Editing a nanobody against a Moraxella MoaD/ThiS family protein

The starting design was a nanobody that sat against a MoaD/ThiS family protein from Moraxella, mainly through its CDR3 loop. All structures and binding effects described here were predicted by computation, and none was measured.

Target sequence: MPSTKTLEILYFASLAEQAGKDAETIRFDGDTLTELYQYLHNQYGFNLATNKLAVAINHEITHWQSTIHDGDTVAFVPPCGRRLNQWQIYIKAHPPLH

Starting nanobody: QVKLEESGGGLVQAGGSLRLSCAASERTLSRYPMAWFRQAPGAEREFVAVIGSSGGRTYYADSVKGRFTISRDNAKVTVYLQMNNLKREDTAVYFCAVALLLLDLSTEDFVKYWGQGTQVTVSS

Residues are numbered sequentially along each chain, without an antibody numbering scheme. In the binder's CDR3, L100 lay against target F12, L101 against H59 and V77, L102 against E60, and L103 against I61 and Y90. The backbones of L100 and L102 hydrogen-bonded to target H59, which also met Y32 and P33 of CDR1. Further along CDR3, L105 touched target R83, Q86 and W87, while F110 covered target F12, V77 and C80. Framework residue E44 formed a salt bridge with target R82.

Each step edited the best binder so far, called the parent sequence.

The first step combined L101->M and F110->Y, and the bottom line was far poorer predicted binding. Both original side chains had rested on target V77, and without them the binder had no reliable placement. A more flexible chain or an added hydroxyl may have suited this nonpolar patch badly, but the two effects could not be separated.

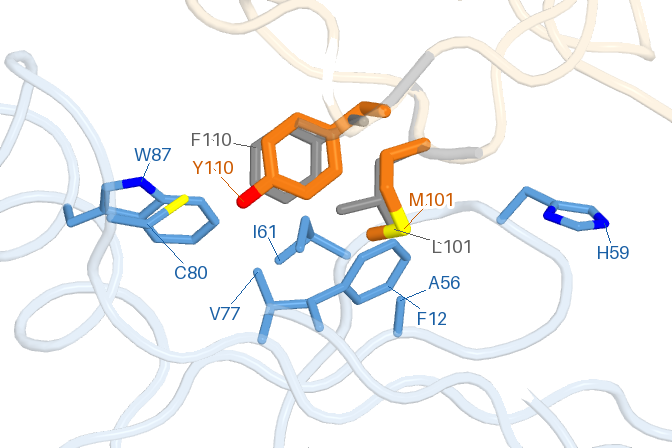
L101->M and F110->Y near target F12, H59, V77 and C80, with old side chains gray, new ones orange and target residues blue. Dashes in these pictures mark polar contacts in a single prediction; a bond that most other predictions lack is treated as absent in the text.

Engineered into the parent sequence, L105->S and S106->L tightened predicted binding. Serine gave up the leucine's contacts with target R83, Q86 and W87, and position 106 had no lasting contact before or after, so the contacts did not explain the gain. Both edits were carried forward.

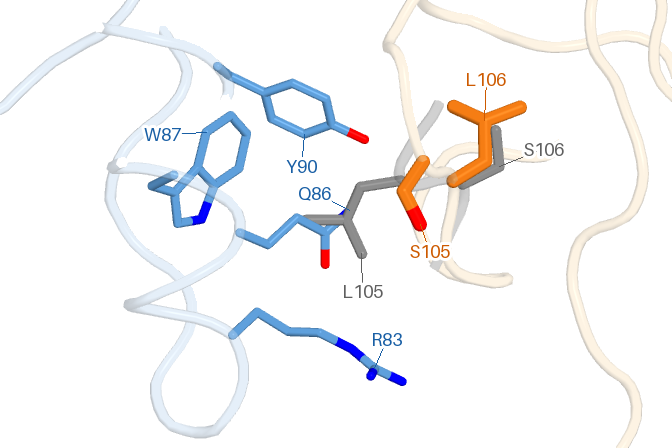
L105->S and S106->L beside target R83, Q86, W87 and Y90.

Carrying L106->Y and D109->N, the binder was predicted to bind worse than its parent. Position 106 still made no steady contact, and asparagine lost the aspartate's faint touch on target F12 and C80. Removing a negative charge near the target's arginines may have mattered, although the contacts offered little explanation.

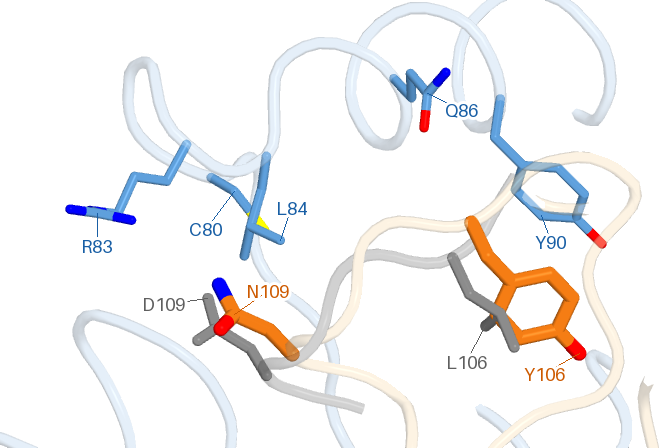
L106->Y and D109->N with target C80, R83, Q86 and Y90.

For Y32->N with L106->H, the result was poorer predicted binding. Asparagine still lay against target H59, and the new histidine found no steady partner. Elsewhere, binder L101 lost a contact with target F12 that it had made in the parent. The large tyrosine ring may have helped support the neighboring CDR3.

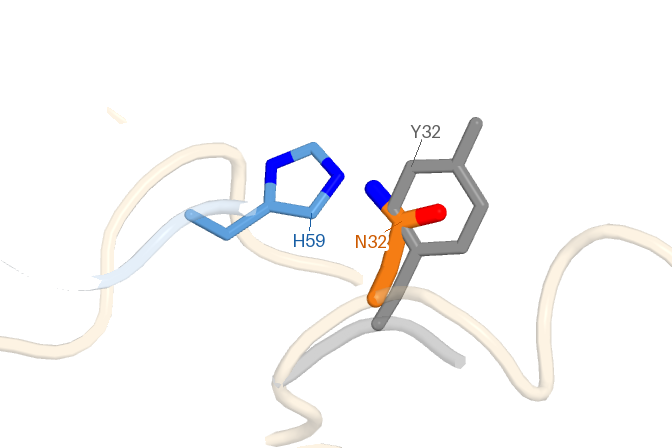
Y32->N next to target H59.

Introducing L101->Q and D104->R greatly loosened modelled binding. In the parent, L101 had nestled among target F12, H59 and V77, and D104 had leaned on target Y90. The variant had no dependable pose. Burying a polar amide in a greasy site was a plausible cause, though the arginine could have contributed.

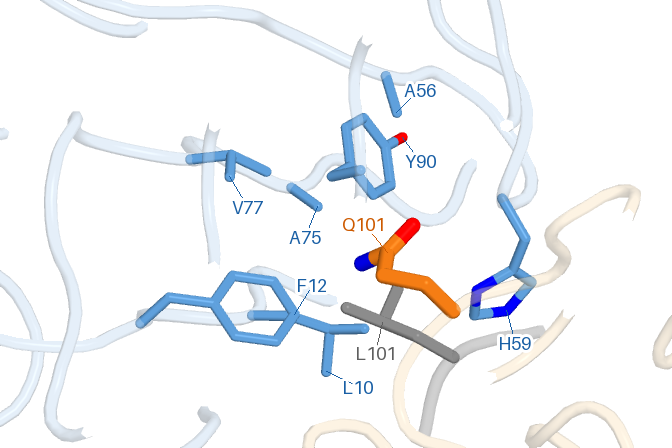
L101->Q among target L10, F12, A56, H59, A75 and V77.

With R31->S and D104->I, the binder was expected to bind about as well as its parent. Position 31 only grazed target H59 either way, while position 104 moved from target Y90 to K92 as the pose shifted. Binder D109 gained a salt bridge to target R83, but binder L101 left F12 and V77. These changes may have cancelled out, and the parent was retained.

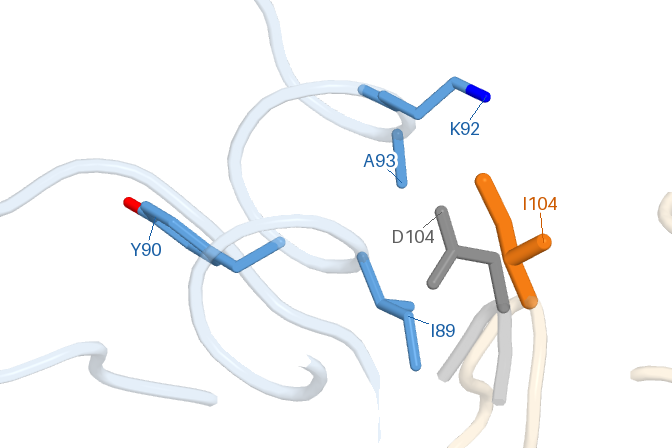
D104->I near target I89, Y90, K92 and A93.

The verdict on L103->N alone was far poorer predicted binding. Leucine had packed against target I61 and Y90, whereas the asparagine variant could not be placed with confidence. Because the two side chains are broadly similar in shape, the loss suggested that this site needed a hydrophobic partner.

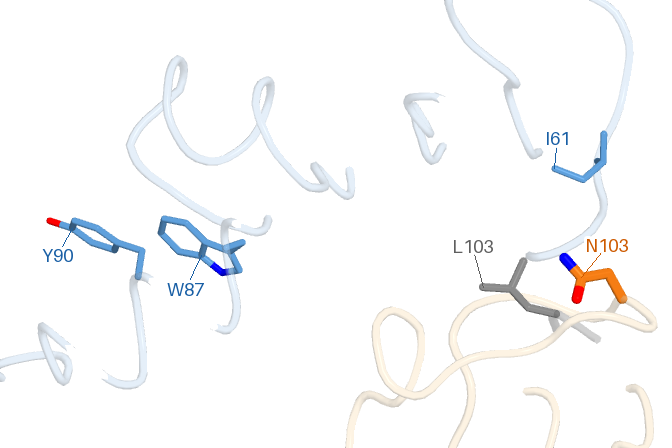
L103->N facing target I61, W87 and Y90.

Made by itself in the parent sequence, L101->A sharply weakened predicted binding. No convincing complex remained, probably because a methyl group could not fill the space leucine had occupied among target F12, H59 and V77. This step isolated position 101 and suggested that it needed bulk as well as nonpolar character.

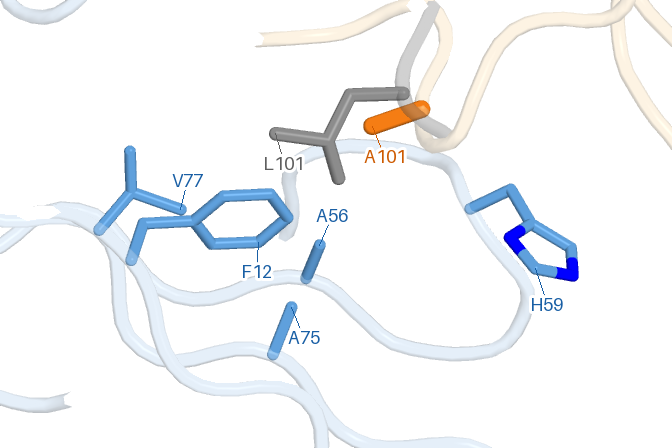
L101->A laid onto the earlier design's pose, with target F12, H59 and V77.

Bearing Y32->L and T107->Y, the binder bound worse than its parent in the predictions. Leucine kept a contact with target H59, and the new tyrosine reached target C80, where threonine had made no steady contact. An added contact thus did not guarantee a gain, and losing the aromatic ring at 32 may have outweighed it.

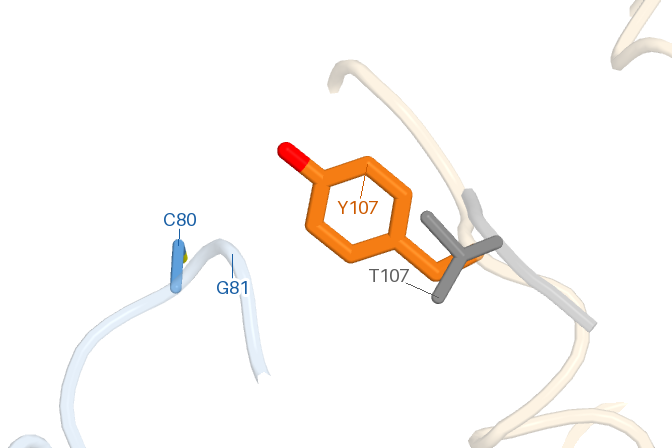
T107->Y near target C80 and G81, with the old binder laid onto the new pose.

The outcome of P33->I was much poorer computed binding. Proline had sat against target H59, and with isoleucine the binder found no well-defined position. Proline's compact ring restrains the backbone, so its replacement may have altered CDR1 or crowded the histidine.

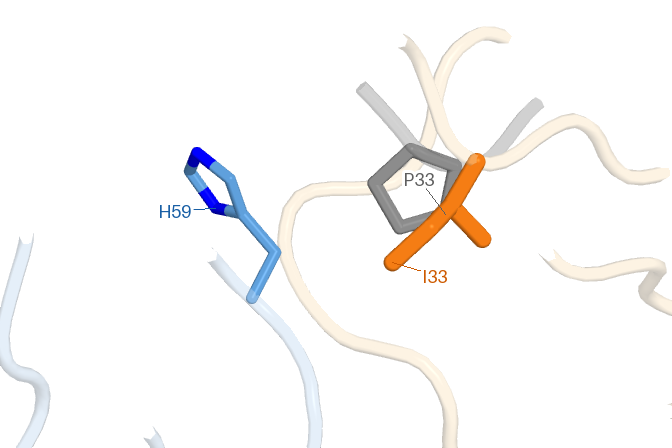
P33->I beside target H59.

Built into the parent sequence, L102->N strengthened predicted binding. Asparagine preserved the backbone-to-backbone hydrogen bond with target H59 and the packing on E60, and it added a hydrogen bond to E60. An amide can donate such a bond to a carboxylate, which leucine's side chain cannot, and this probably explained the gain. Binder L103 also picked up target W87. The edit was kept.

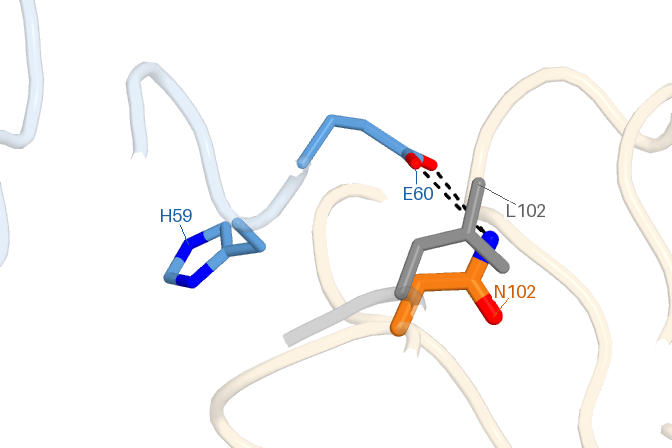
L102->N with target H59 and E60.

Carrying S105->K and F110->I, the binder was predicted to bind better than its parent. Serine had brushed target R83 and Q86, whereas lysine had no steady partner. Isoleucine kept target F12 but let go of V77. The pose shifted, and binder L101 lost target H59, but CDR2 joined the interface: binder R57 and Y59 packed against target H94, and R57 hydrogen-bonded to the backbone of target P95. That new patch may have supplied the gain, though neither edit could be credited alone. Both were carried forward.

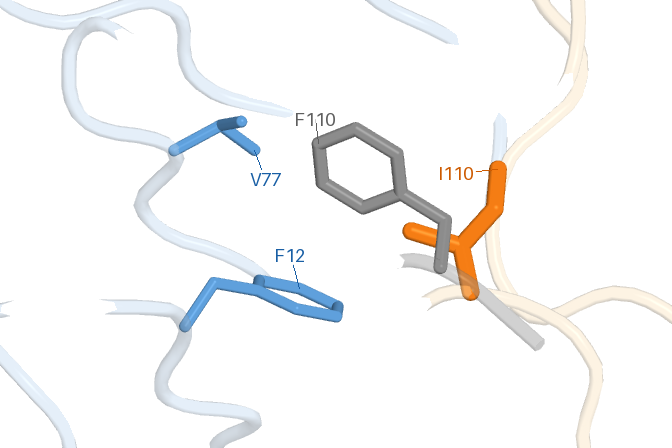
F110->I near target F12 and V77.

The bottom line on Y32->I with L103->R was far poorer predicted binding. Tyrosine had contacted target H59, leucine had fitted against target I61, W87 and Y90, and no trustworthy pose survived their replacement. A charge in that hydrophobic cluster was the likelier problem, given the earlier asparagine result at 103, but it was not tested alone.

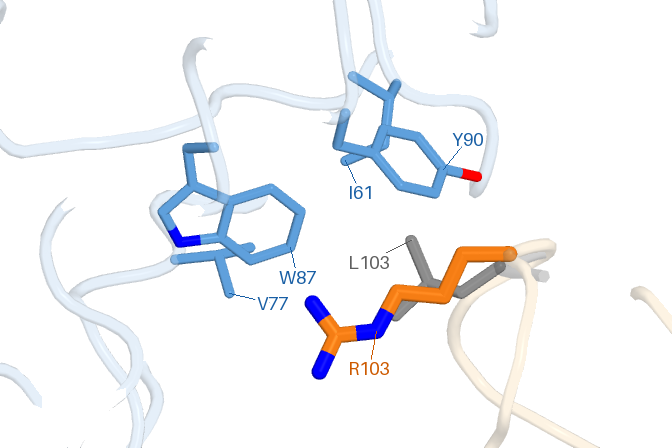
L103->R laid onto the earlier design's pose, with target I61, V77, W87 and Y90.

Placed in the parent sequence, L101->R and D109->T severely loosened modelled binding. L101 had been seated on target F12 and V77, while D109 had only skimmed target C80. The variant's placement was uncertain. A long, charged side chain at 101 probably did most of the harm, in keeping with that position's sensitivity to alanine.

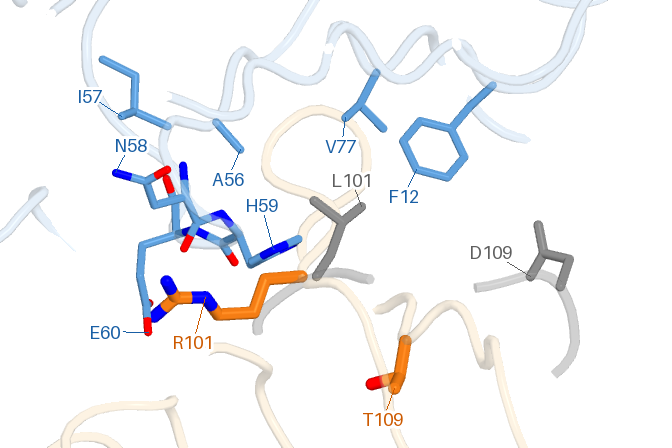
L101->R and D109->T laid onto the earlier design's pose, near target F12, H59, E60 and V77.

With N102->S, the binder was expected to bind far worse than its parent. The backbone bond to target H59 survived, but the hydrogen bond and packing with E60 disappeared. The pose shifted, and CDR2 lost its hold on target H94 and P95. Serine was apparently too short to reach E60, so polarity alone did not suffice.

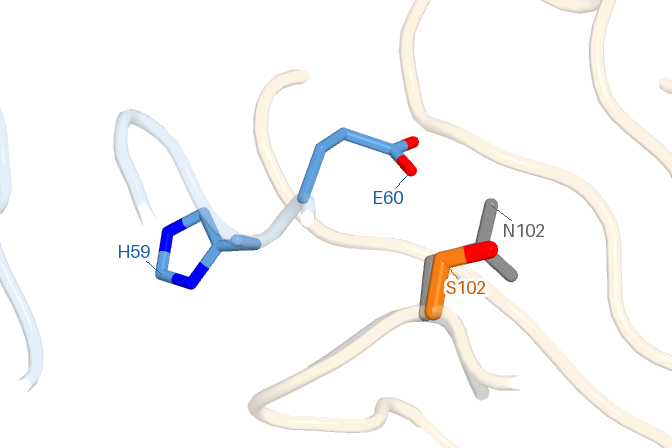
N102->S beside target H59 and E60.

For L100->E, the prediction was poorer binding. Glutamate still lay against target F12 and kept the backbone hydrogen bond to H59, but binder R57 stopped packing on target H94. A carboxylate was probably a less suitable neighbor for the phenyl ring, even though the contact persisted.

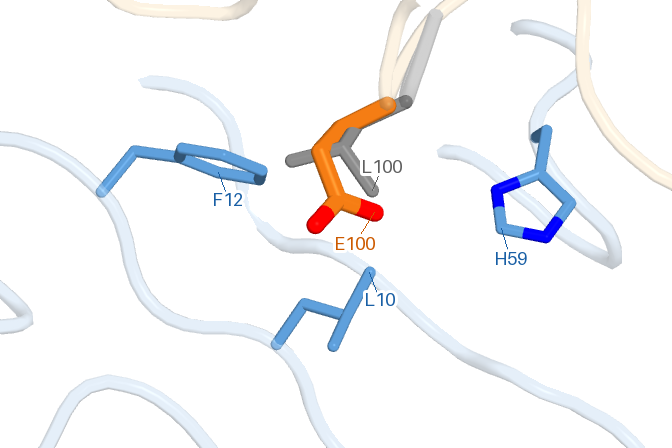
L100->E near target L10, F12 and H59.

Engineered into the parent sequence, S54->E and L100->P greatly weakened predicted binding. Binder S54 had made no steady contact, whereas L100 had engaged target F12 and H59, and the variant lacked a credible pose. Proline has no backbone amide hydrogen and restricts loop shape, so it may have disrupted the bonding to H59. A contribution from the glutamate could not be excluded.

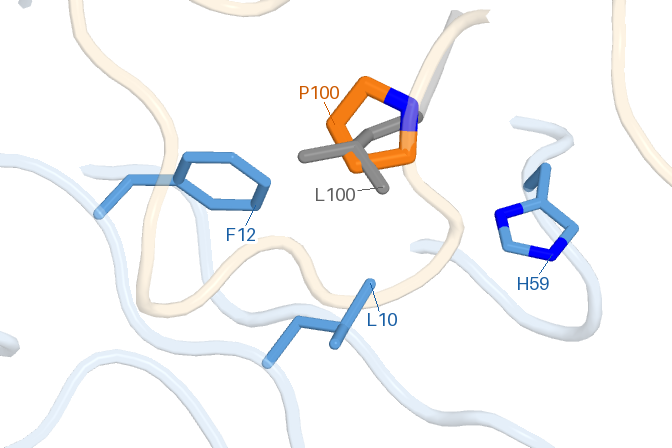
L100->P laid onto the earlier design's pose, with target L10, F12 and H59.

Carrying Y59->S in CDR2, the binder was computed to bind worse than its parent. Serine lost the tyrosine's packing on target H94, and the pose moved. Binder R57 left target H94 and P95 for a salt bridge with E60, and binder D104 lost a backbone hydrogen bond to target Y90. The aromatic ring seemed to have steadied this edge of the interface.

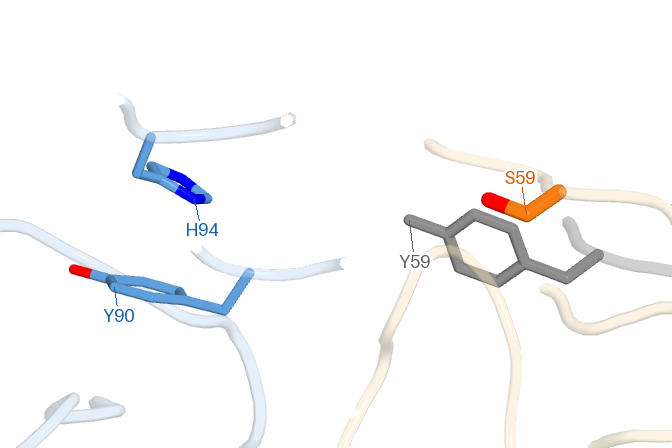
Binder Y59->S near target Y90 and H94.

The best design overall differed from the start by L102->N, L105->K (by way of serine), S106->L and F110->I. It was predicted to bind far better than the starting nanobody, and its interface was modelled with confidence.

Final nanobody: QVKLEESGGGLVQAGGSLRLSCAASERTLSRYPMAWFRQAPGAEREFVAVIGSSGGRTYYADSVKGRFTISRDNAKVTVYLQMNNLKREDTAVYFCAVALLNLDKLTEDIVKYWGQGTQVTVSS

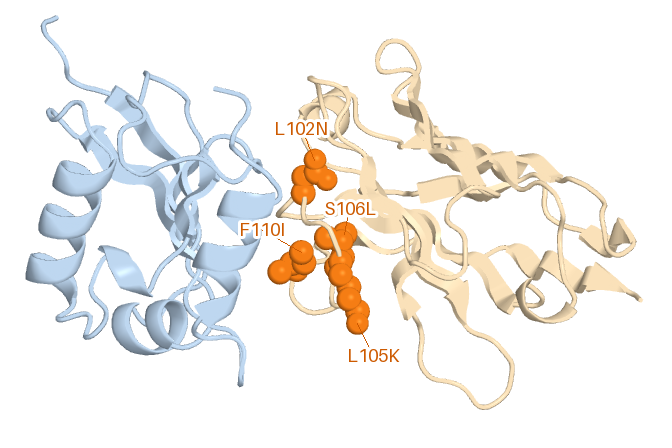
The whole final complex, with the target pale blue, the binder pale orange and side chains that differ from the start as orange spheres.

The predictions favored an interface carried by binder positions 100 to 103. Leucine suited 100 against target F12, 101 against F12 and V77, and 103 against I61, W87 and Y90. At 102 they favored asparagine, which hydrogen-bonded to target E60 where neither leucine nor serine did, while the backbone at 100 and 102 held target H59.

Around that core, they favored keeping binder Y32 and P33 against target H59, binder R57 on target H94, P95 and L97, and binder Y59 on target H94. Binder D104 added contacts with target Y90 and H94, and binder I110 with target F12. The benefits at 105, 106 and 110 came only in pairs, so the preferences there were less certain. The changes to avoid, by these predictions, were polar or charged side chains at the core leucines, small ones at binder 59, 101 or 102, replacing proline with isoleucine at 33 and, probably, introducing proline at 100.